# Side-chain choices in a minibinder for Shewanella tRNA 2-thiouridine synthesizing protein B

The binder covers a mixed surface on tRNA 2-thiouridine synthesizing protein B from Shewanella: a serine-rich loop near the N-terminus, a patch of leucines and aromatic residues, and a glycine turn between helices. The binder has 65 residues and meets this surface with its first two helices.

Target sequence: MKILHHICSSPSESNALACALRFFGPKDTLLLAGNAVTAALLPYWLNAMDGYDLCLMKADVDARGLTTQLTRFRQIDYAEFVALTLAHHKVISW

Starting binder sequence: SEKEEEAIQFLEIILPLLRDAVRTGDREQGRQHSRLFEDAARFVSPALFRRYDRIFRRLRRAILG

Co-folded model of the target and the binder:
Amino acid sequence: MKILHHICSSPSESNALACALRFFGPKDTLLLAGNAVTAALLPYWLNAMDGYDLCLMKADVDARGLTTQLTRFRQIDYAEFVALTLAHHKVISW
Amino acid sequence: SEKEEEAIQFLEIILPLLRDAVRTGDREQGRQHSRLFEDAARFVSPALFRRYDRIFRRLRRAILG
């Protein structure tokens, strides 16, 4: 089973990211979108996500002015997002 | 608390970015970063936020005019 975990809230806004990591399987992918992209700036969450297959929505990074700060992370456009959803057995939006 | 501690770390990451936006005159990035700062500040107690309040107000005024 391959699940795409789609997170749209920051760790300050909700426990969505914490919950997704708790239920994360070995073949799963973590996608940070919306305000969730800010988690990638936080040392605690970087450590918690270490070793996970992680990507960020580029549009959400750019909209928050974080383009240069988050360049080291894999960032995807909408076409890549569609391809990612098709590559997984299901998508969970937390 | 853990969530308050995270919010403070985030504020400390955003402040230099706000200073850079003011220095370079990048108003759009300044507005974007001010919004990020304000969103995170909601999770910090007034006592701890007092350390950032004066510097943030100064930077926001510089960005917003």

Every structure here, and every gain, loss or tie, is computed rather than measured.

In the starting model, binder helix 1 runs from target Pro11 and Asn15, past Trp45, Leu42 and Leu41, to Gln69. Helix 2 reaches from the target's Gly65 turn back to its Ser12 and Glu13. Each mutant is made from the running best and compared with it, beginning with this design.

## His33Ser

His33Ser is predicted to be damaging. Binder His33, on helix 2, rests against target Gly65 and hydrogen bonds to its backbone. Serine can also form hydrogen bonds, but may be too short to reach. The mutant has no reliable placement on the target, so this is an inference from the starting contacts.

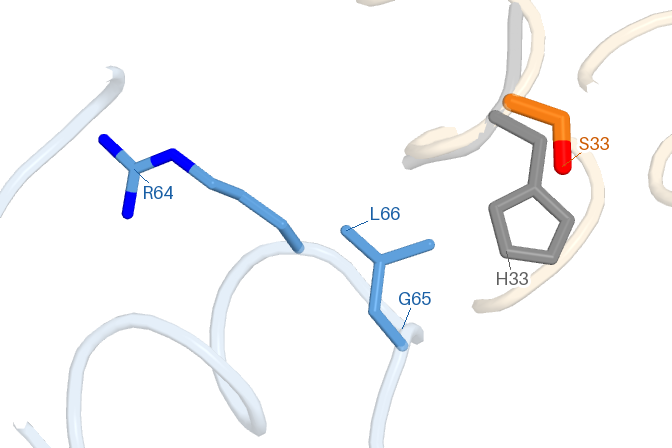
His33Ser overlaid on the earlier pose near target Arg64, Gly65 and Leu66, with the old side chain gray, the new one orange and target residues blue. Each close-up shows one of several predicted models, with close polar atoms joined by dashes; some don't hold up in repeat predictions, and the text doesn't count them.

## Phe43Val

The prediction for Phe43Val is a damaging effect. Binder Phe43, farther along helix 2, lies against target Ser12 and Glu13, and with valine the binding mode becomes uncertain. A small, beta-branched residue probably covers less of the loop and suits the helix less well.

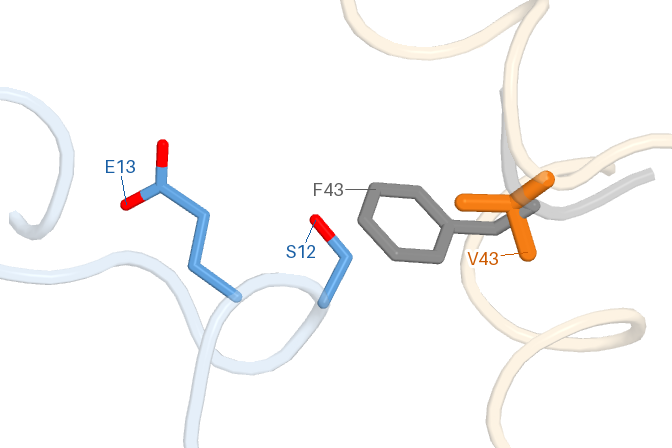
Phe43Val beside target Ser12 and Glu13.

## Ile13Leu

Ile13Leu comes out as damaging in the calculation. Binder Ile13, on helix 1, touches target Leu41, while the leucine version yields no dependable complex. The two side chains have the same size and similar hydrophobicity, which suggests that shape matters here.

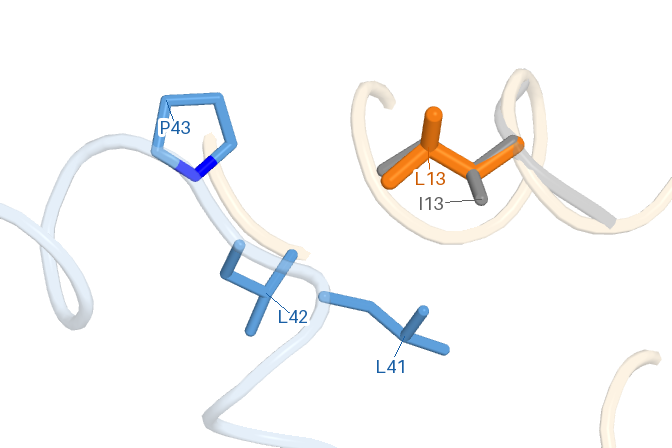
Ile13Leu superimposed on the earlier pose, with target Leu41, Leu42 and Pro43.

## Ile13Ala

Ile13Ala is expected to be damaging. Alanine favors helices, but its methyl group is unlikely to replace isoleucine's contact with target Leu41, and the mutant cannot be placed with confidence. Taken with the leucine result, this points to a need for both bulk and a particular branching.

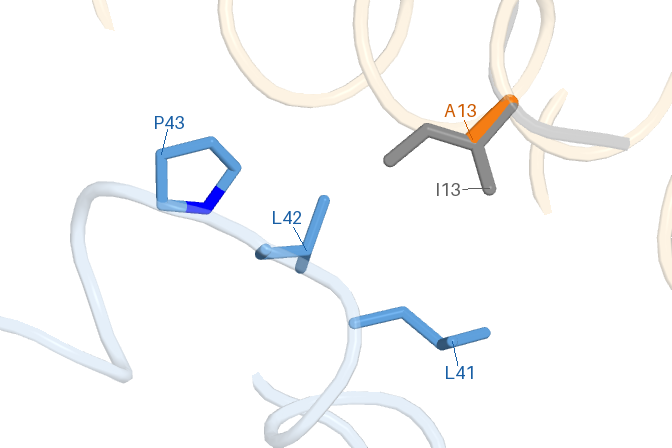
Ile13Ala laid over the earlier pose beside target Leu41, Leu42 and Pro43.

## Phe43Tyr

For Phe43Tyr, the computed effect is damaging. Tyrosine retains the ring that meets target Ser12 and Glu13, yet no clear bound arrangement emerges. The added hydroxyl may crowd its neighbors or lose water without finding a partner.

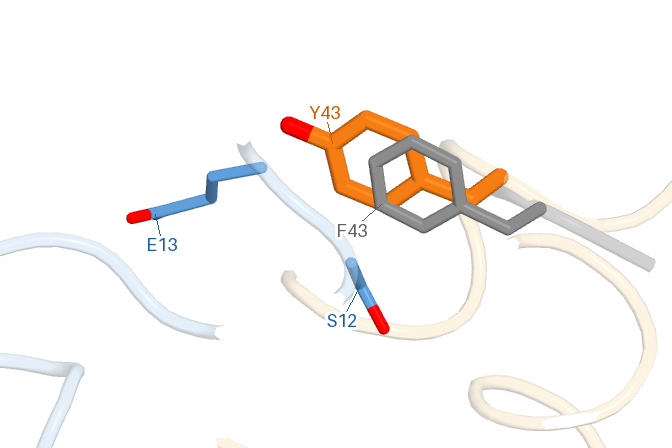
Phe43Tyr with target Ser12 and Glu13.

## Leu17Trp

Modelling rates Leu17Trp as damaging. Binder Leu17, on helix 1, meets target Gln69 at one end of the interface. The much larger indole may not fit there, although the mutant's position is too uncertain to identify a clash.

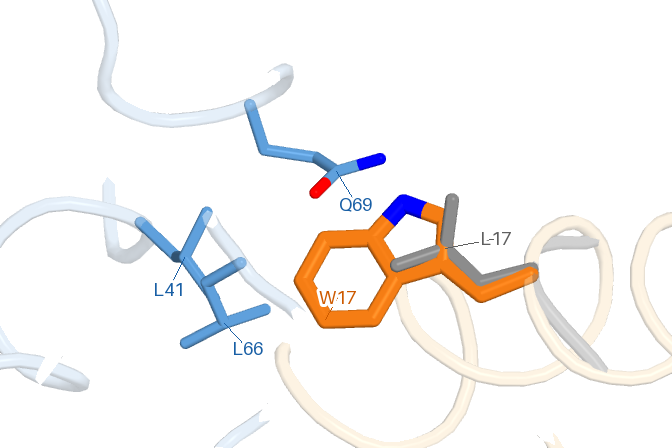
Leu17Trp overlaid on the earlier pose near target Leu41, Leu66 and Gln69.

## His33Thr

His33Thr is predicted to be a damaging mutation. It removes the imidazole that lies on target Gly65 and bonds to its backbone, and leaves no trustworthy model of the complex. Like serine, threonine probably holds its hydroxyl too close to the helix to bridge the gap.

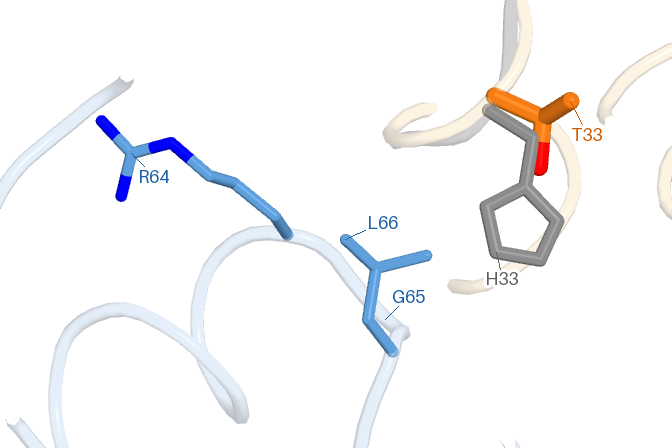
His33Thr superimposed on the earlier pose, with target Arg64, Gly65 and Leu66.

## His33Arg

A damaging effect is computed for His33Arg. Arginine has ample reach and can donate hydrogen bonds, but the mutant does not settle convincingly on the target. Length alone therefore seems insufficient, and histidine's compact ring may suit target Gly65 better than a flexible, charged chain next to target Arg64.

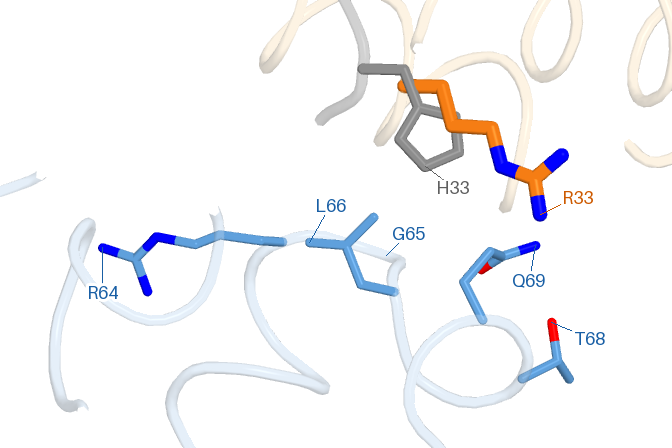
His33Arg among target Arg64, Gly65, Leu66, Thr68 and Gln69.

## Gln32Tyr

Gln32Tyr is damaging, according to the prediction. Binder Gln32, on helix 2, hydrogen bonds to the backbone of target Ala63 and Gly65 while leaning on Arg64 and Gly65. The mutant's contacts are unresolved, but a rigid phenol is unlikely to reproduce the way a slender amide fits this turn.

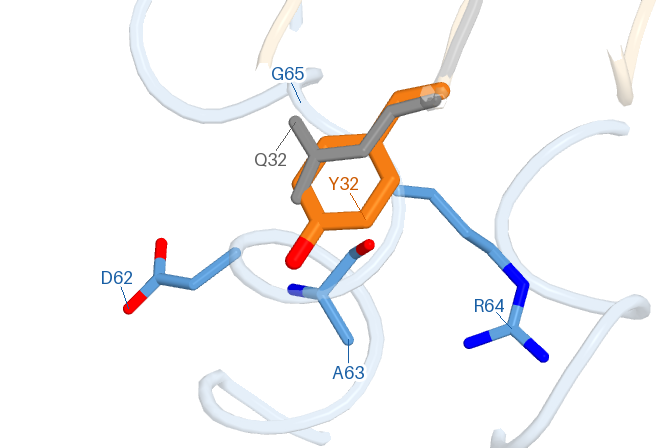
Gln32Tyr laid over the earlier pose beside target Asp62, Ala63, Arg64 and Gly65.

## Gln32Asp

With Gln32Asp, the expected effect is damaging, and no reliable bound structure results. Glutamine can donate hydrogen bonds to backbone carbonyls, which ionized aspartate cannot do. A negative charge may also be unwelcome near target Asp62 and the carbonyls at the end of that helix.

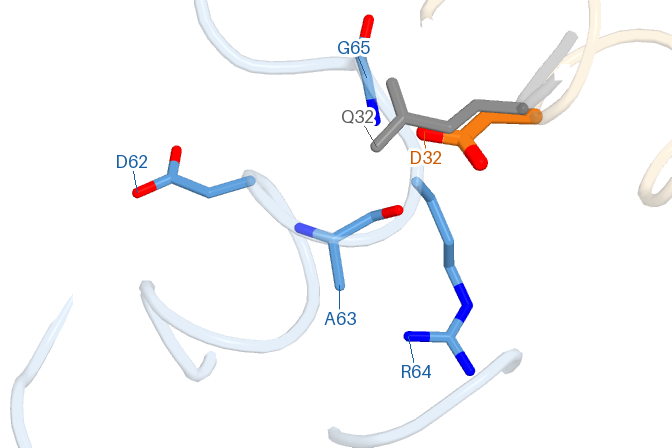
Gln32Asp facing target Asp62, Ala63, Arg64 and Gly65.

## Gln32Asn

The calculation marks Gln32Asn as damaging. Asparagine keeps the amide but is one methylene shorter, and the binder's placement again becomes doubtful. Bonding to the backbone of target Ala63 and Gly65 plausibly takes glutamine's full reach. The starting design remains the running best.

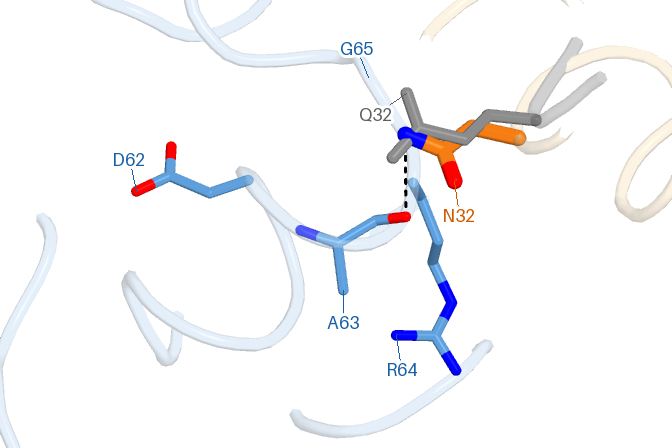
Gln32Asn next to target Asp62, Ala63, Arg64 and Gly65.

## Glu6Tyr

Glu6Tyr is predicted to be strongly advantageous, and this mutant becomes the running best. Binder Glu6, on helix 1, touches target Trp45 and hydrogen bonds to it. Tyrosine gives up that bond and nestles against target Pro11, Tyr44 and Trp45. Aromatic rings pack well with proline and with other aromatics, so the broader nonpolar contact probably outweighs the lost bond.

Nearby, binder Lys3 and Ala7 gain backbone hydrogen bonds to target Ser12, and Lys3 also packs against it. Binder Phe10 loses its contact with target Leu42. Some of the benefit may thus come from how helix 1 settles on the loop.

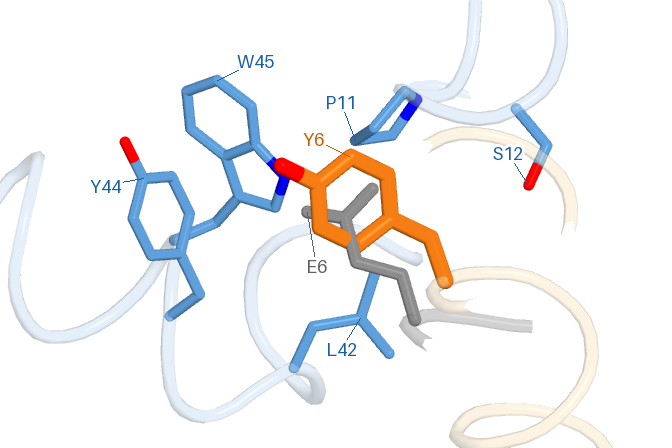
Glu6Tyr with target Pro11, Ser12, Leu42, Tyr44 and Trp45.

## Ala40Glu with Tyr6

Ala40Glu is predicted to be tolerated, with about the same result as the running best, and is not carried forward. Binder Ala40, on helix 2, has no consistent contact with the target, whereas glutamate reaches a hydrogen bond with target Ser12. Meanwhile, binder Gln32 loses its bond to the backbone of target Ala63. The gain and loss may cancel, or the new bond may only repay the cost of taking a carboxylate partly out of water.

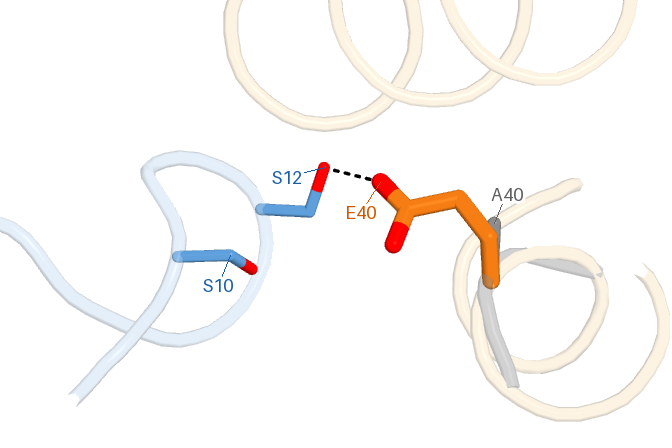
Ala40Glu near target Ser10 and Ser12.

## Phe10Leu

The prediction for Phe10Leu is advantageous, so it joins Glu6Tyr in the running best. On helix 1 of the Tyr6 design, binder Phe10 contacts target Thr38 and Leu41. Leucine keeps both and recovers Leu42, while binder Tyr6 extends its packing to target Ser12 and Leu42. The smaller side chain seems to let both binder residues fit the patch more closely.

The gain comes despite the loss of the backbone hydrogen bonds from binder Lys3 and Ala7 to target Ser12, and of the bond from binder Gln32 to target Ala63. Here, packing appears to count for more than those bonds.

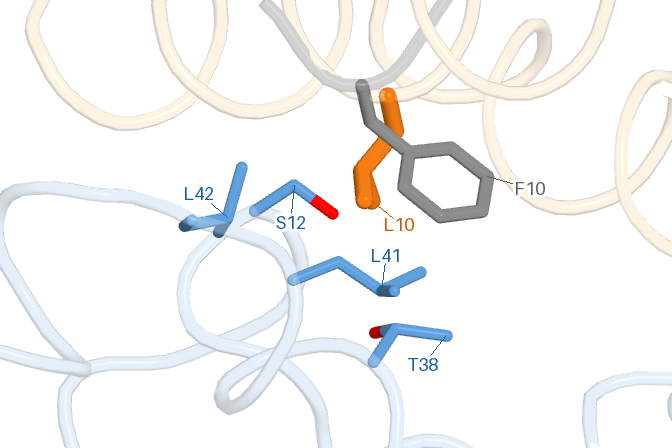
Phe10Leu among target Ser12, Thr38, Leu41 and Leu42.

## His33Tyr

His33Tyr is computed to be damaging. Like histidine, tyrosine lies against target Gly65 and hydrogen bonds to its backbone, so the contacts do not explain the difference. Since serine, threonine and arginine also fall short, histidine's particular size and geometry may be what suits this turn.

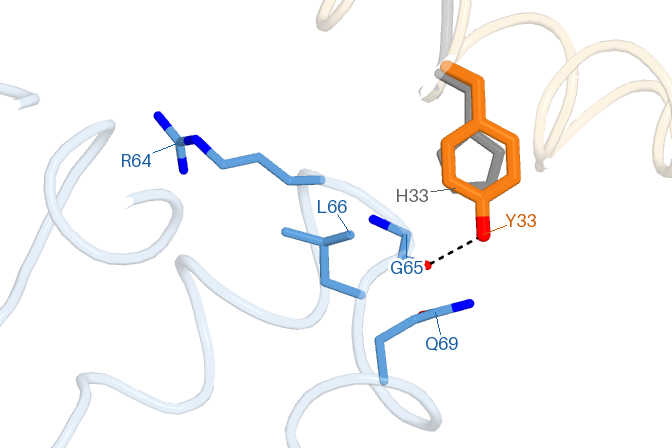
His33Tyr beside target Arg64, Gly65, Leu66 and Gln69.

## Tyr6Met

Modelling finds Tyr6Met severely damaging. Methionine touches the same target residues as tyrosine (Pro11, Ser12, Leu42, Tyr44 and Trp45), although binder Leu10 loses contact with target Leu41. That change alone hardly accounts for so large a drop. A flat, rigid ring probably complements the target's proline and aromatics better than a flexible thioether does, even with identical neighbors.

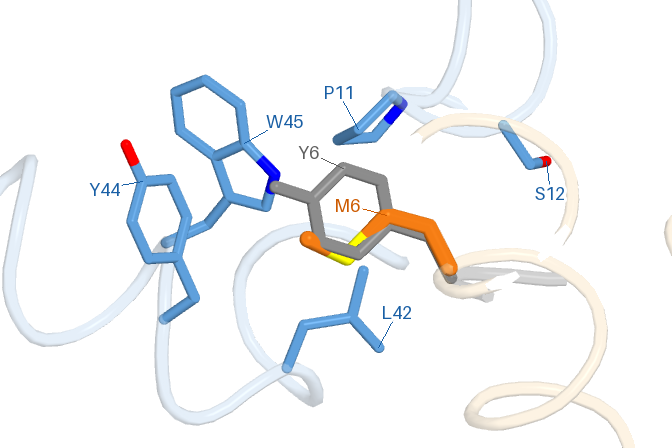
Tyr6Met with target Pro11, Ser12, Leu42, Tyr44 and Trp45.

## Phe43Leu

Phe43Leu is expected to be highly damaging. Without the phenyl ring over target Ser12 and Glu13, the binder has no well-defined position, even with its Tyr6 and Leu10 in place. Valine and leucine are hydrophobic and tyrosine is aromatic, yet all lose out, suggesting a preference for a broad ring with no polar tip.

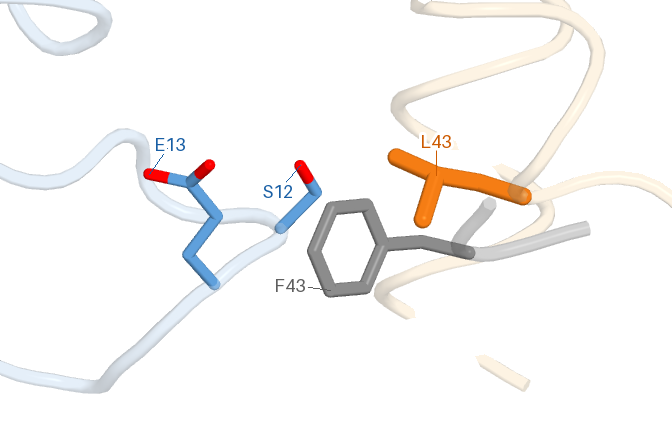
Phe43Leu next to target Ser12 and Glu13.

## Ala40Glu with Tyr6 and Leu10

On the Glu6Tyr/Phe10Leu background, Ala40Glu is predicted to be advantageous and is kept. Where alanine makes no lasting contact, glutamate now hydrogen bonds to target Ser10 as well as Ser12, and serines are natural partners for a carboxylate. Binder Ala7 regains its backbone bond to target Ser12, binder Gln9 picks up contact with target Leu42, and binder Gln32 gains a bond to the backbone of target Gly65. Binder Tyr6 no longer touches target Ser12.

The same mutation is merely tolerated when the binder has Phe10. Leu10 is the only difference between the backgrounds, so it may seat the binder in a way that lets glutamate engage the loop more fully.

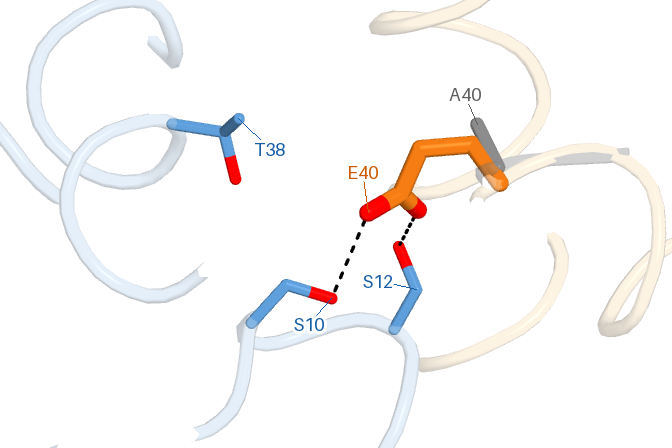
Ala40Glu with target Ser10, Ser12 and Thr38.

## Glu6Tyr/Phe10Leu/Ala40Glu

The best design overall is Glu6Tyr/Phe10Leu/Ala40Glu. It is predicted to be far better than the starting design, and its interface is modelled with confidence.

Final binder sequence: SEKEEYAIQLLEIILPLLRDAVRTGDREQGRQHSRLFEDEARFVSPALFRRYDRIFRRLRRAILG

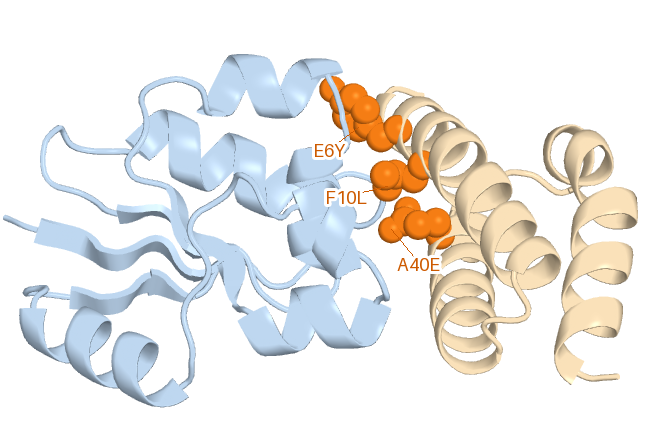
The whole final complex, with the target pale blue, the binder pale orange and the side chains of binder Tyr6, Leu10 and Glu40 as orange spheres.

## What this target wants from a binder

On helix 1, the predictions favor a closely fitted nonpolar face. That means an aromatic Tyr6 against target Pro11, Leu42, Tyr44 and Trp45, and a medium-sized Leu10 over target Thr38, Leu41 and Leu42. Binder Ile13 on target Leu41 and binder Leu17 beside target Gln69 continue the strip.

On helix 2, they favor polar groups of suitable reach: Gln32 and His33 for the target backbone around Gly65, and Glu40 for target Ser10 and Ser12 when binder Leu10 is present. Binder Phe43 supplies a plain aromatic ring over target Ser12 and Glu13. Binder Lys3, Ala7, Gln9, Leu36 and Asp39 also make contacts in the final model, but no mutant tests them.

The predictions argue against glutamate or methionine at binder position 6, phenylalanine at 10 alongside Tyr6, a shrunken side chain at 13, tryptophan at 17, and every replacement tried at 32, 33 and 43. Even Ile13Leu, Gln32Asn and Phe43Tyr are disfavored on the starting design, so a side chain here seems to need a matching shape as well as suitable chemistry.